A Minibinder on the Strand and Helices of a CYTH Domain-Containing Protein

The surface covered here mixes two kinds of ground. One exposed strand of the target offers its backbone for pairing, while the helices and loops around it present greasy side chains interspersed with acidic ones and a few basic ones. The target is a CYTH domain-containing protein from Nostocales, and the binder is a minibinder of 71 residues. Every structure and every change in binding described below comes from a prediction model's scoring of the modelled interface, not from an experiment, so whether any of these designs really binds is unknown.

Target sequence: MKEYPIYVDTTNLQKFAKRLKEVRKLGILDIYRRFYQYYRTKTRARYLRAAQETPYAPASLGRRKRNGTIITEGSLFGIDTGAMFEDYTQNVKIDDSGLRVWSEKFYAGLVEMKFQEKGPAPEGVLFVDDNDLIEMEFIIQGEVSEALDEVLKKY

Starting binder sequence: MRLYIRDVDGREASLNIPIDKDDIKLIVESAGDPEELRELLRAVLRAQANSDPDSPESVEDVIRRFKAERR

Computed backbone of the complex, before any changes:
């Protein structure tokens, strides 16, 4: 994994703290919107991999899904109609308090617990990893840099 | 990294990142230079991602601890 080479200009260190107090346009909504555009693609890939690698219980084999197919050892876990899978890209709330992504399907909690228990990642699918945190850092630093540029233009 | 998931009785799976605009402003205002801003952001984001729902650590507390360690 490469570290991001993004570097805030340090030539004005002495003025940095005073200039930050003048920043009035640091937009949390824009930060979360940009993060979510990144995050939804990551989460869809996680879900598909988890569905491929999470085994059905032996007692489930031979049973019929709602989509009419028969459960076999190669069947994708947690994907029947795809409704929960699609929720992760459609159910998003972004406001001044934060970011929320969810599925309200009556089985969603159980499916995530199975992903955590038997899937490729112990956190399941709907989580934040180190690469996601690095992307968030990058986005916030970009917003700060833009805000500082606006302040510096007045001088 | 922790994921906030409602259990089966809640019938929901969710991720919540609860860093609000006042938290972001506090992080930015607490940094003395751009490199410290990067380090503060990393410390806060990691603390929040690993936060224990039963014993959550506030952004203010993370910043205070970060500053104390740099003395």
């Amino acid at each position: 994994m490469k570290e991001y080479p993004i570097y805030v200009d340090t030539t004005n260190l002495q003025k940095f703290a005073k200039r930050l107090k003048e920043v009035r346009k640091l937009g949390i909504l824009d930060i979360y919107r940009r993060f979510y555009q990144y995050y939804r693609t990551k989460t869809r890939a996680r879900y598909l991999r988890a569905a491929q690698e999470t085994p059905y219980a032996p007692a489930s084999l031979g049973r019929r899904k709602r989509n009419g197919t028969i459960i076999t050892e190669g069947s994708l876990f947690g994907i029947d109609t795809g409704a929960m899978f699609e929720d992760y890209t459609q159910n998003v709330k972004i406001d001044d308090s934060g970011l929320r992504v969810w599925s309200e399907k009556f089985y969603a909690g159980l499916v995530e617990m199975k992903f955590q228990e038997k899937g490729p990642a112990p956190e399941g699918v709907l989580f934040v990893d180190d690469n996601d945190l690095i992307e968030m850092e990058f986005i916030i630093q970009g917003e700060v840099s833009e805000a500082l540029d606006e302040v510096l233009k007045k001088y | 990294m922790r994921l906030y998931i409602r259990d089966v009785d809640g019938r929901e799976a969710s991720l919540n990142i609860p860093i609000d605009k006042d938290d972001i402003k506090l992080i930015v205002e607490s940094a003395g230079d751009p490199e410290e801003l990067r380090e503060l952001l990393r410390a806060v984001l990691r603390a929040q991602a690993n936060s224990d729902p039963d014993s959550p650590e506030s952004v203010e507390d993370v910043i205070r601890r970060f500053k104390a360690e740099r003395r």

In the starting model, a binder strand ran alongside the target strand, with binder Ala13, Leu15 and Ile17 pairing backbone to backbone with target Ser103, Val101 and Leu99. Leu15 also packed against target Tyr39, Leu126 and Val128, and Ile17 against target Tyr32, Phe35 and Met136. Binder Glu12 formed a salt bridge with target Arg100. The binder's first helix lay near target Leu20, Leu26 and Ile28. Its second helix ran along a target helix containing Leu133, Met136, Glu137, Ile140 and Val144. Mutations were tried in rounds, each on the best design so far, called the parent.

1. The first mutation was Arg46 to His, on the binder's second helix. The arginine had formed a salt bridge with target Asp130. The variant scored level with the parent, which was kept. His46 made no lasting contact with the target, and binder Leu37 also lost its packing on target Val144. The lost salt bridge perhaps contributed little to the predicted binding.

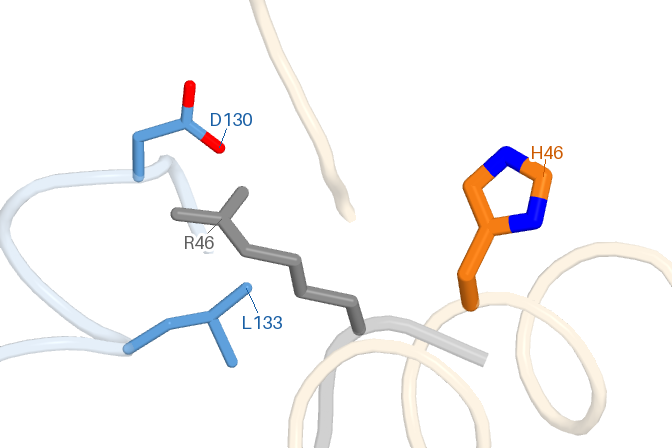
Close-up of Arg46 to His, with the old side chain in gray, the new one in orange, and target Asp130 and Leu133 in blue. Each close-up shows one of several predicted models, with close polar atoms joined by dashes; the discussion ignores those that don't recur across predictions.

2. Next came Glu12 to Leu, in the loop leading into the binder's strand, where the glutamate paired with target Arg100. This mutation was expected to hurt binding, and the parent stayed in place. The model could not settle on a dependable position for Leu12. A likely reason is charge: leucine cannot answer the positive arginine as glutamate does.

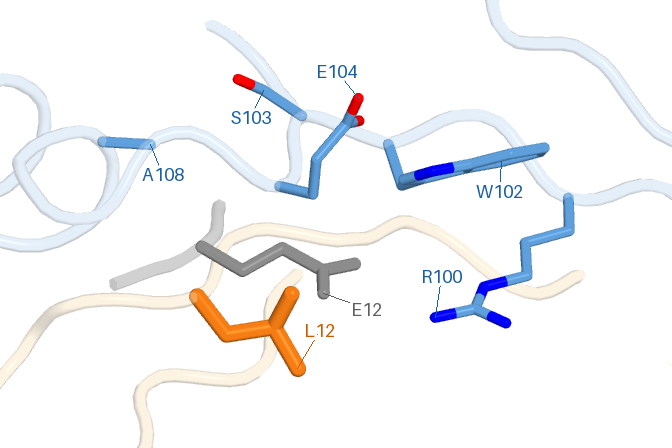
Close-up of Glu12 to Leu, with target Arg100, Trp102, Ser103, Glu104 and Ala108.

3. Met1 to Glu changed the first residue of the binder, which lay loosely near target Val128, Asp129, Asp130 and Leu133. The predicted effect was positive, and the variant became the new parent. Glu1 itself held no steady contact. Elsewhere, binder Leu3 now packed on target Leu133, Leu41 on Met136, and Arg38 formed a salt bridge with Glu137, while Leu37 lost Val144, Arg38 lost its packing on Gln141 and Arg42 its packing on Glu137. The contacts do not explain how a negative residue near two aspartates brought the gain.

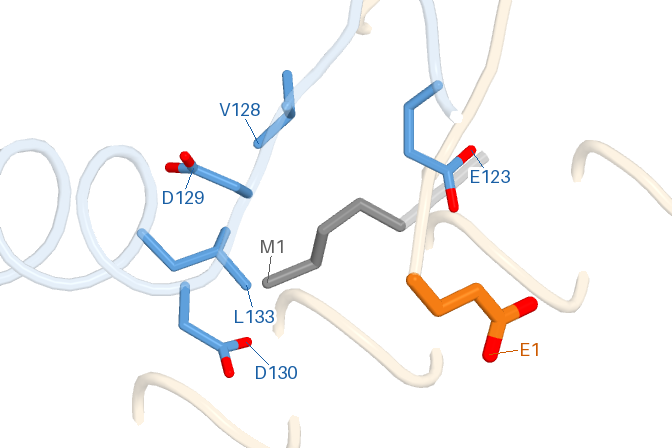
Close-up of Met1 to Glu, with target Glu123, Val128, Asp129, Asp130 and Leu133.

4. Two mutations were made together: Leu3 to Arg, near the binder's start, and Asn50 to Met, on its second helix. Leu3 had packed on target Val128 and Leu133; Asn50 had touched nothing steadily. The pair scored below the parent, which was retained. Neither new residue found a steady partner. Binder Arg2 lost target Glu123, Lys21 lost its backbone pairing with Asp96, and Leu41 lost Met136. Placing a charge where leucine had met greasy side chains may be part of the cause, though the two changes cannot be separated.

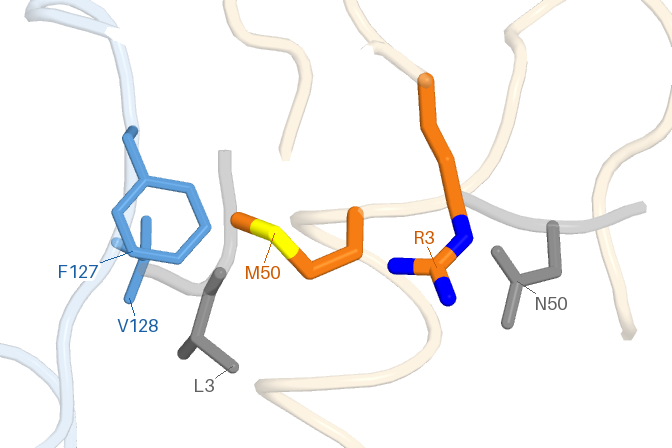
Close-up of Leu3 to Arg, with target Phe127 and Val128.

5. This round joined Ala13 to Asp, on the binder's strand, with Glu29 to Arg, on its first helix. Ala13 paired through its backbone with target Ser103 and packed on Ala108 and Glu112; Glu29 packed on target Leu20. Predicted binding fell sharply, and the parent was unchanged. Neither new side chain could be placed with confidence. Asp13 would bring a negative charge towards target Glu112, a plausible source of trouble, but the round does not show which mutation did the harm.

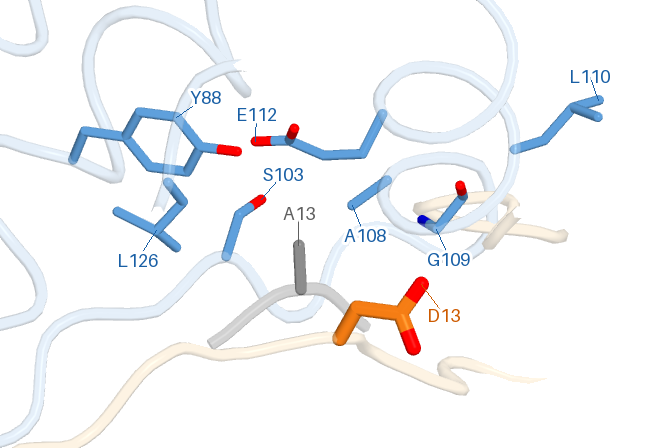
Close-up of Ala13 to Asp, with target Tyr88, Ser103, Ala108, Gly109, Leu110, Glu112 and Leu126.

6. Pro34 to Asn stood alone, at the beginning of the binder's second helix, where the proline packed on target Thr10. The variant ranked below the parent and was not carried forward. Asn34 came only loosely near target Val8, Thr10 and Leu13. Binder Ile24, Leu45 and Arg46 gained packing on target Leu26, Met136 and Leu133, while Arg2, Leu3 and Asp20 lost theirs on Glu123, Leu133 and Ser97. The polar asparagine may simply pack less well than proline here.

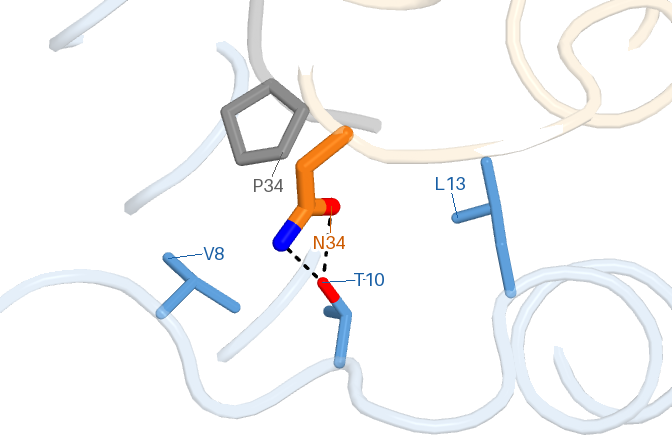
Close-up of Pro34 to Asn, with target Val8, Thr10 and Leu13.

7. Arg38 to Ser shortened a side chain on the second helix. The arginine had packed on target Leu133, Ile134 and Glu137 and formed a salt bridge with that glutamate. The change was expected to weaken binding, so the parent remained. Ser38 kept a hydrogen bond to target Glu137, but nothing more. On target Met136, packing by binder Leu45 replaced packing by Leu41. Serine is smaller and uncharged, which probably accounts for the loss.

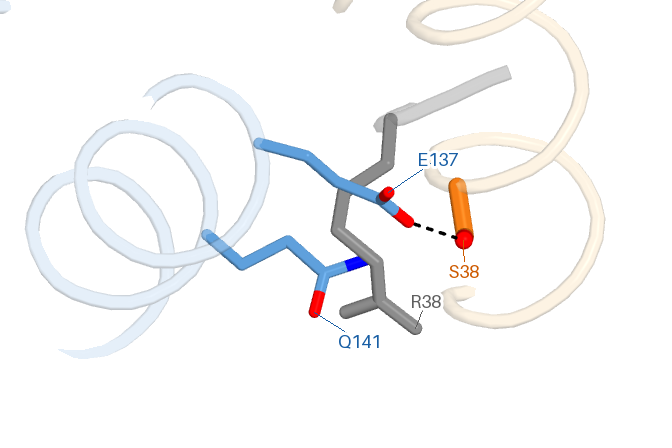
Close-up of Arg38 to Ser, with target Glu137 and Gln141.

8. Ile5 to Lys, in a binder loop, was combined with Arg42 to Ile, on the second helix. Ile5 had no steady contact in the parent, whereas Arg42 formed a salt bridge with target Asp130 and packed on Leu133. The predicted effect was strongly negative, and the parent stood. Lys5 still touched nothing steadily, and Ile42 packed on target Glu137. Binder Ile24 and Leu45 gained packing on Leu26 and Met136; Arg2, Leu3 and Lys21 lost contacts with Glu123, Leu133 and Asp96. An uncharged isoleucine cannot replace the salt bridge to Asp130, although Lys5 may share the blame.

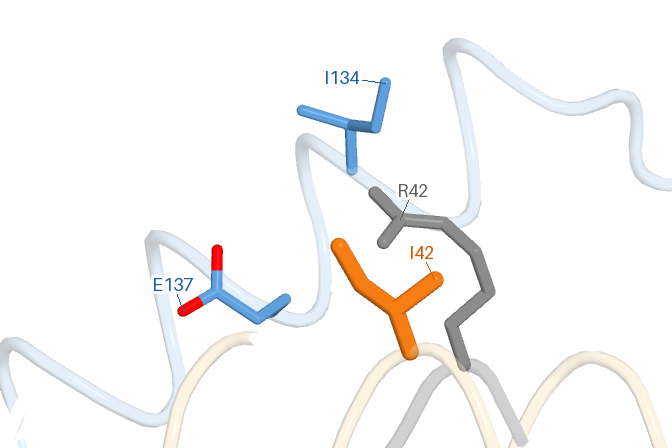
Close-up of Arg42 to Ile, with target Ile134 and Glu137.

9. Two loop mutations followed, Asp7 to Ala and Asp20 to Glu. Asp7 had no steady contact, and Asp20 packed on target Ser97. The result was indistinguishable from the parent, which was kept. Ala7 also made no steady contact, Glu20 packed on the same serine, and binder Arg11 gained packing on target Phe106. Glutamate keeps aspartate's charge, which fits the small effect.

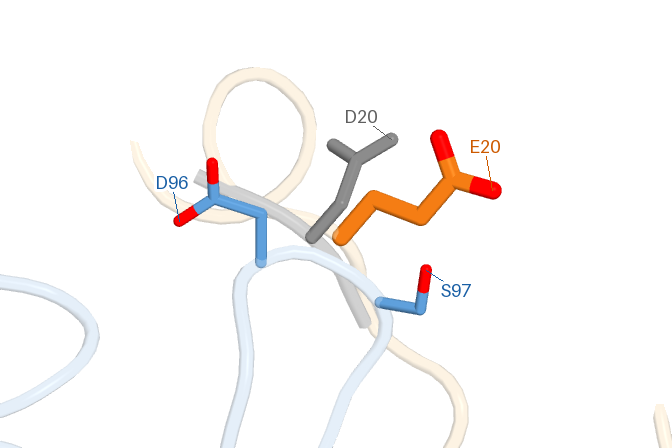
Close-up of Asp20 to Glu, with target Asp96 and Ser97.

10. Ser14 to Trp, on the binder's strand, was paired with Ala31 to Gln, in the loop between its helices. Ser14 packed on target Trp102, while Ala31 sat only loosely near Leu13. The double variant scored far below the parent and was set aside. The model gave neither new residue a reliable position. Tryptophan is much larger than serine and may not fit beside the target strand, but Gln31 could also have contributed.

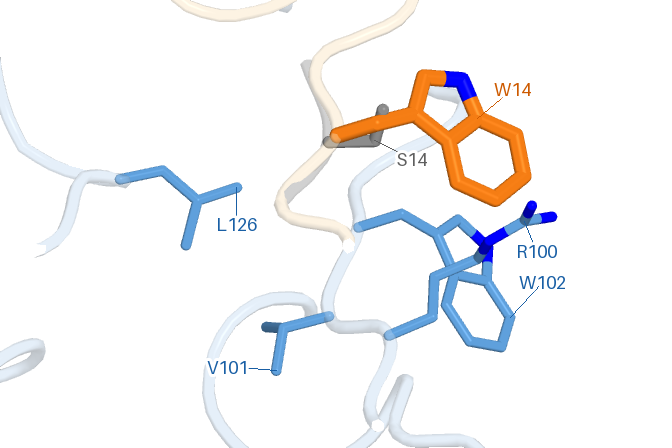
Close-up of Ser14 to Trp, with target Arg100, Val101, Trp102 and Leu126.

11. Asp33 to Ile, in the same binder loop, was tried with Leu41 to Phe, on the second helix. Asp33 lay loosely near target Thr10 and Leu13; Leu41 packed on Met136 and Ile140. Together they were expected to hurt binding badly, and the parent was left as it was. No trustworthy placement emerged for Ile33 or Phe41. Since phenylalanine is as greasy as leucine, its greater size is the likelier difficulty at position 41, if that mutation was responsible.

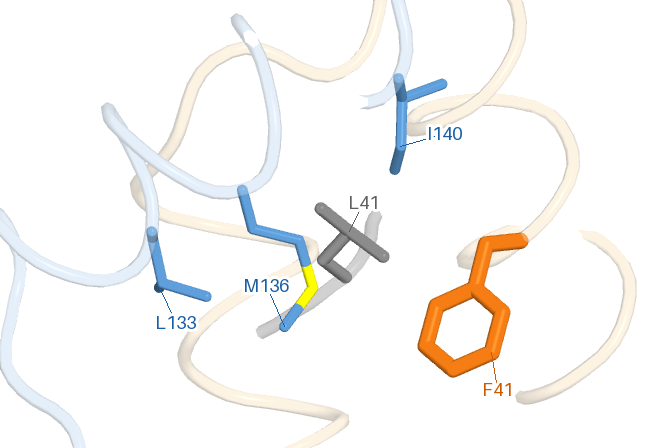
Close-up of Leu41 to Phe, with target Leu133, Met136 and Ile140.

12. Neighboring residues on the second helix changed together: Leu37 to Arg and Arg38 to Tyr. Leu37 packed on target Glu137, and Arg38 packed on Leu133, Ile134 and Glu137 while forming its salt bridge with Glu137. The predicted effect was again strongly negative, leaving the parent in place. Arg37 packed on target Leu148; Tyr38 packed on Gln141, with a hydrogen bond from its own backbone to that residue. Binder Leu41 lost Met136. Tyrosine has no positive charge to offer Glu137, a probable but not isolated cause.

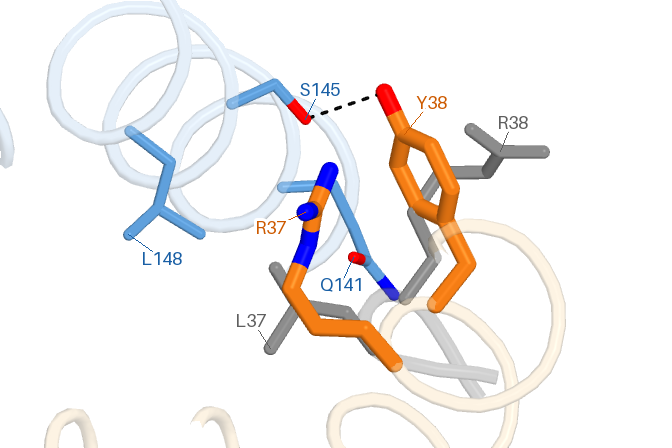
Close-up of Leu37 to Arg and Arg38 to Tyr, with target Gln141, Ser145 and Leu148.

13. Gly32 to Asn was a single mutation in the loop between the helices, where the glycine came loosely near target Thr10, Leu13 and Gln14. The variant fell far below the parent and was dropped. Asn32 had no dependable position in the model. The lost contacts were too light to explain so large a drop; the added bulk of a side chain where glycine had none is a possible cause.

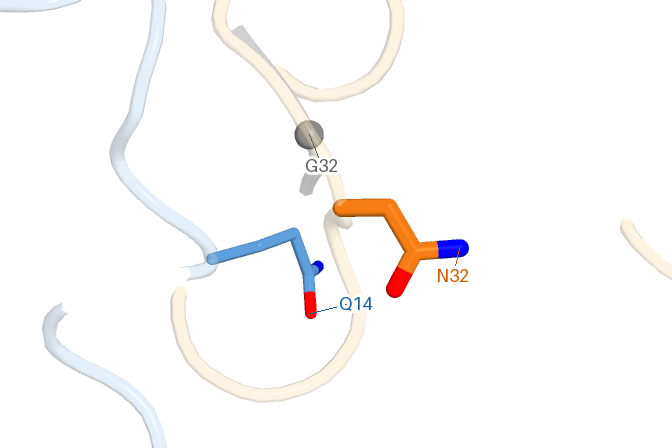
Close-up of Gly32 to Asn, with target Gln14.

14. Glu12 to Gln was joined to Pro34 to Tyr, returning to two binder positions already examined. Glu12 held its salt bridge with target Arg100, and Pro34 packed on Thr10. Predicted binding dropped heavily, and the parent was retained. Gln12 packed on target Glu104, and Tyr34 only skirted Tyr7 and Gln141. Binder Lys25 and Leu45 gained packing on Leu20 and Met136, whereas Arg2, Leu3 and Lys21 lost contacts with Glu123, Leu133 and Asp96. Glutamine is close to glutamate in size but lacks its charge, so the missing salt bridge may matter, alongside any effect of Tyr34.

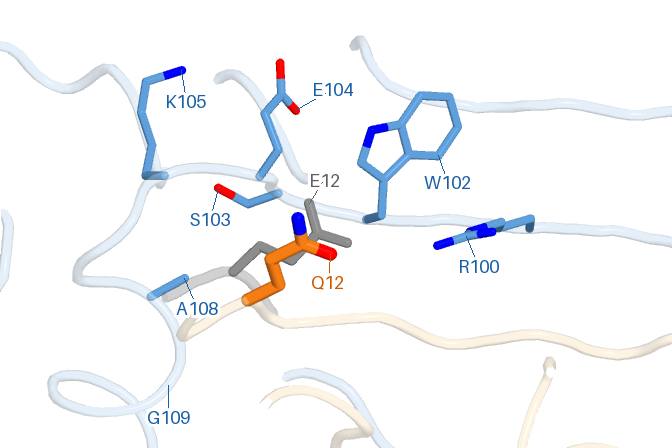
Close-up of Glu12 to Gln, with target Arg100, Trp102, Ser103, Glu104, Lys105, Ala108 and Gly109.

15. Val8 to Arg, in a loop, was made with Ile19 to Leu, just after the binder's strand. Val8 had no steady contact, and Ile19 formed a hydrogen bond from its backbone to target Tyr32. The pair scored above the parent and replaced it. Arg8 remained without a steady partner. Leu19 kept the bond to Tyr32 and added backbone pairing with target Ser97. Binder Lys21 and Ile24 now packed on Leu26, though Lys21 lost Ile28, Leu3 lost Leu133 and Asp20 lost Ser97. The extra backbone pairing may have helped, but the gain belongs to the two mutations jointly.

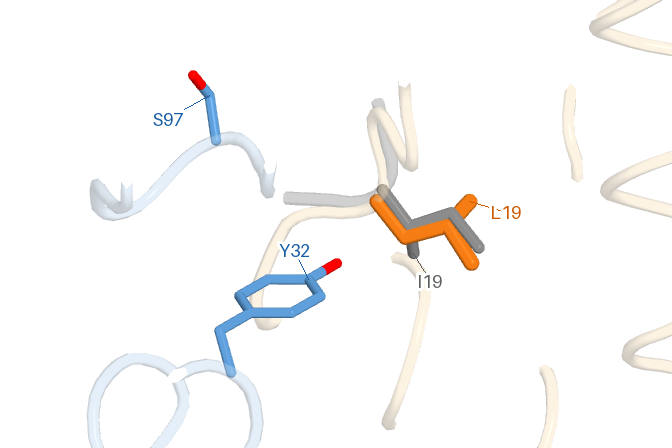
Close-up of Ile19 to Leu, with target Tyr32 and Ser97.

16. Arg2 to Lys, near the binder's start, accompanied Lys21 to Ala, at the start of its first helix. Arg2 lay loosely near target Pro122 and Glu123; Lys21 packed on Leu26. The combination was expected to help, and it became the parent. Lys2 formed a salt bridge with target Glu123 and packed on it and on Phe127, while Ala21 packed on Ile28. Binder Asp7 gained packing on Arg100 and Pro34 on Gln141, but Leu3 lost its packing on Val128. Opposite charges suit the Lys2 and Glu123 pair, though Ala21 may also have contributed.

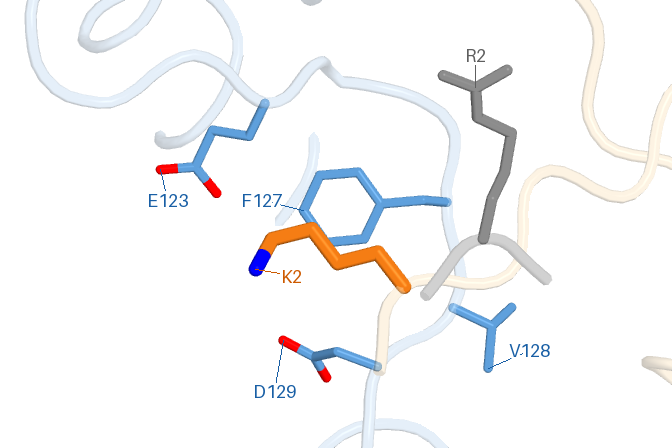
Close-up of Arg2 to Lys, with target Glu123, Phe127, Val128 and Asp129.

The design from round 16 was the best overall, predicted to bind far better than the starting design. It carries Met1 to Glu, Arg2 to Lys, Val8 to Arg, Ile19 to Leu and Lys21 to Ala.

Final binder sequence: EKLYIRDRDGREASLNIPLDADDIKLIVESAGDPEELRELLRAVLRAQANSDPDSPESVEDVIRRFKAERR

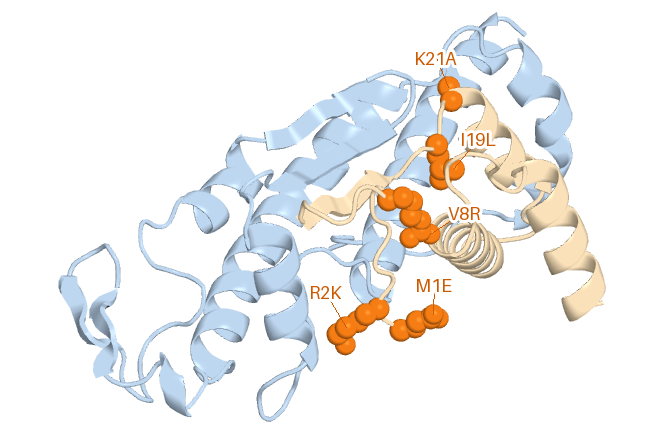
The whole final complex, with the target in pale blue, the binder in pale orange, and the side chains that differ from the start shown as orange spheres.

What this target wants from a binder, as far as the predictions show, is a strand that pairs with its own, flanked by well-placed charges and modest greasy side chains. In the final model, binder Ala13, Leu15, Ile17 and Leu19 carry the backbone pairing with target Ser103, Val101, Leu99 and Ser97. Small residues are favored at positions 13 and 14, since Asp13 and Trp14 each belonged to a pair that did badly.

Charge matters at particular places. The predictions favor glutamate at position 12, facing target Arg100: leucine alone lowered the score, and glutamine did so in company with Tyr34. They favor arginine at position 38, facing Glu137, where serine alone was worse and tyrosine failed as part of a pair. Arg42, facing Asp130, and Lys2, facing Glu123, look useful too, but each was tested only with a partner. Not every salt bridge counts equally, for losing the one from Arg46 made no clear difference.

Leucine suits position 41, beside target Glu137 and Ile140, and probably position 37; their replacements fared badly, though only in pairs. Gly32 and Pro34 are best left alone, since a single change to asparagine hurt at either one, much more so at Gly32. The things to avoid are uncharged residues in place of Glu12 or Arg38, and bulk or new charge along the strand. The benefit of Glu1 remains unexplained, a reminder that contacts do not account for every predicted gain.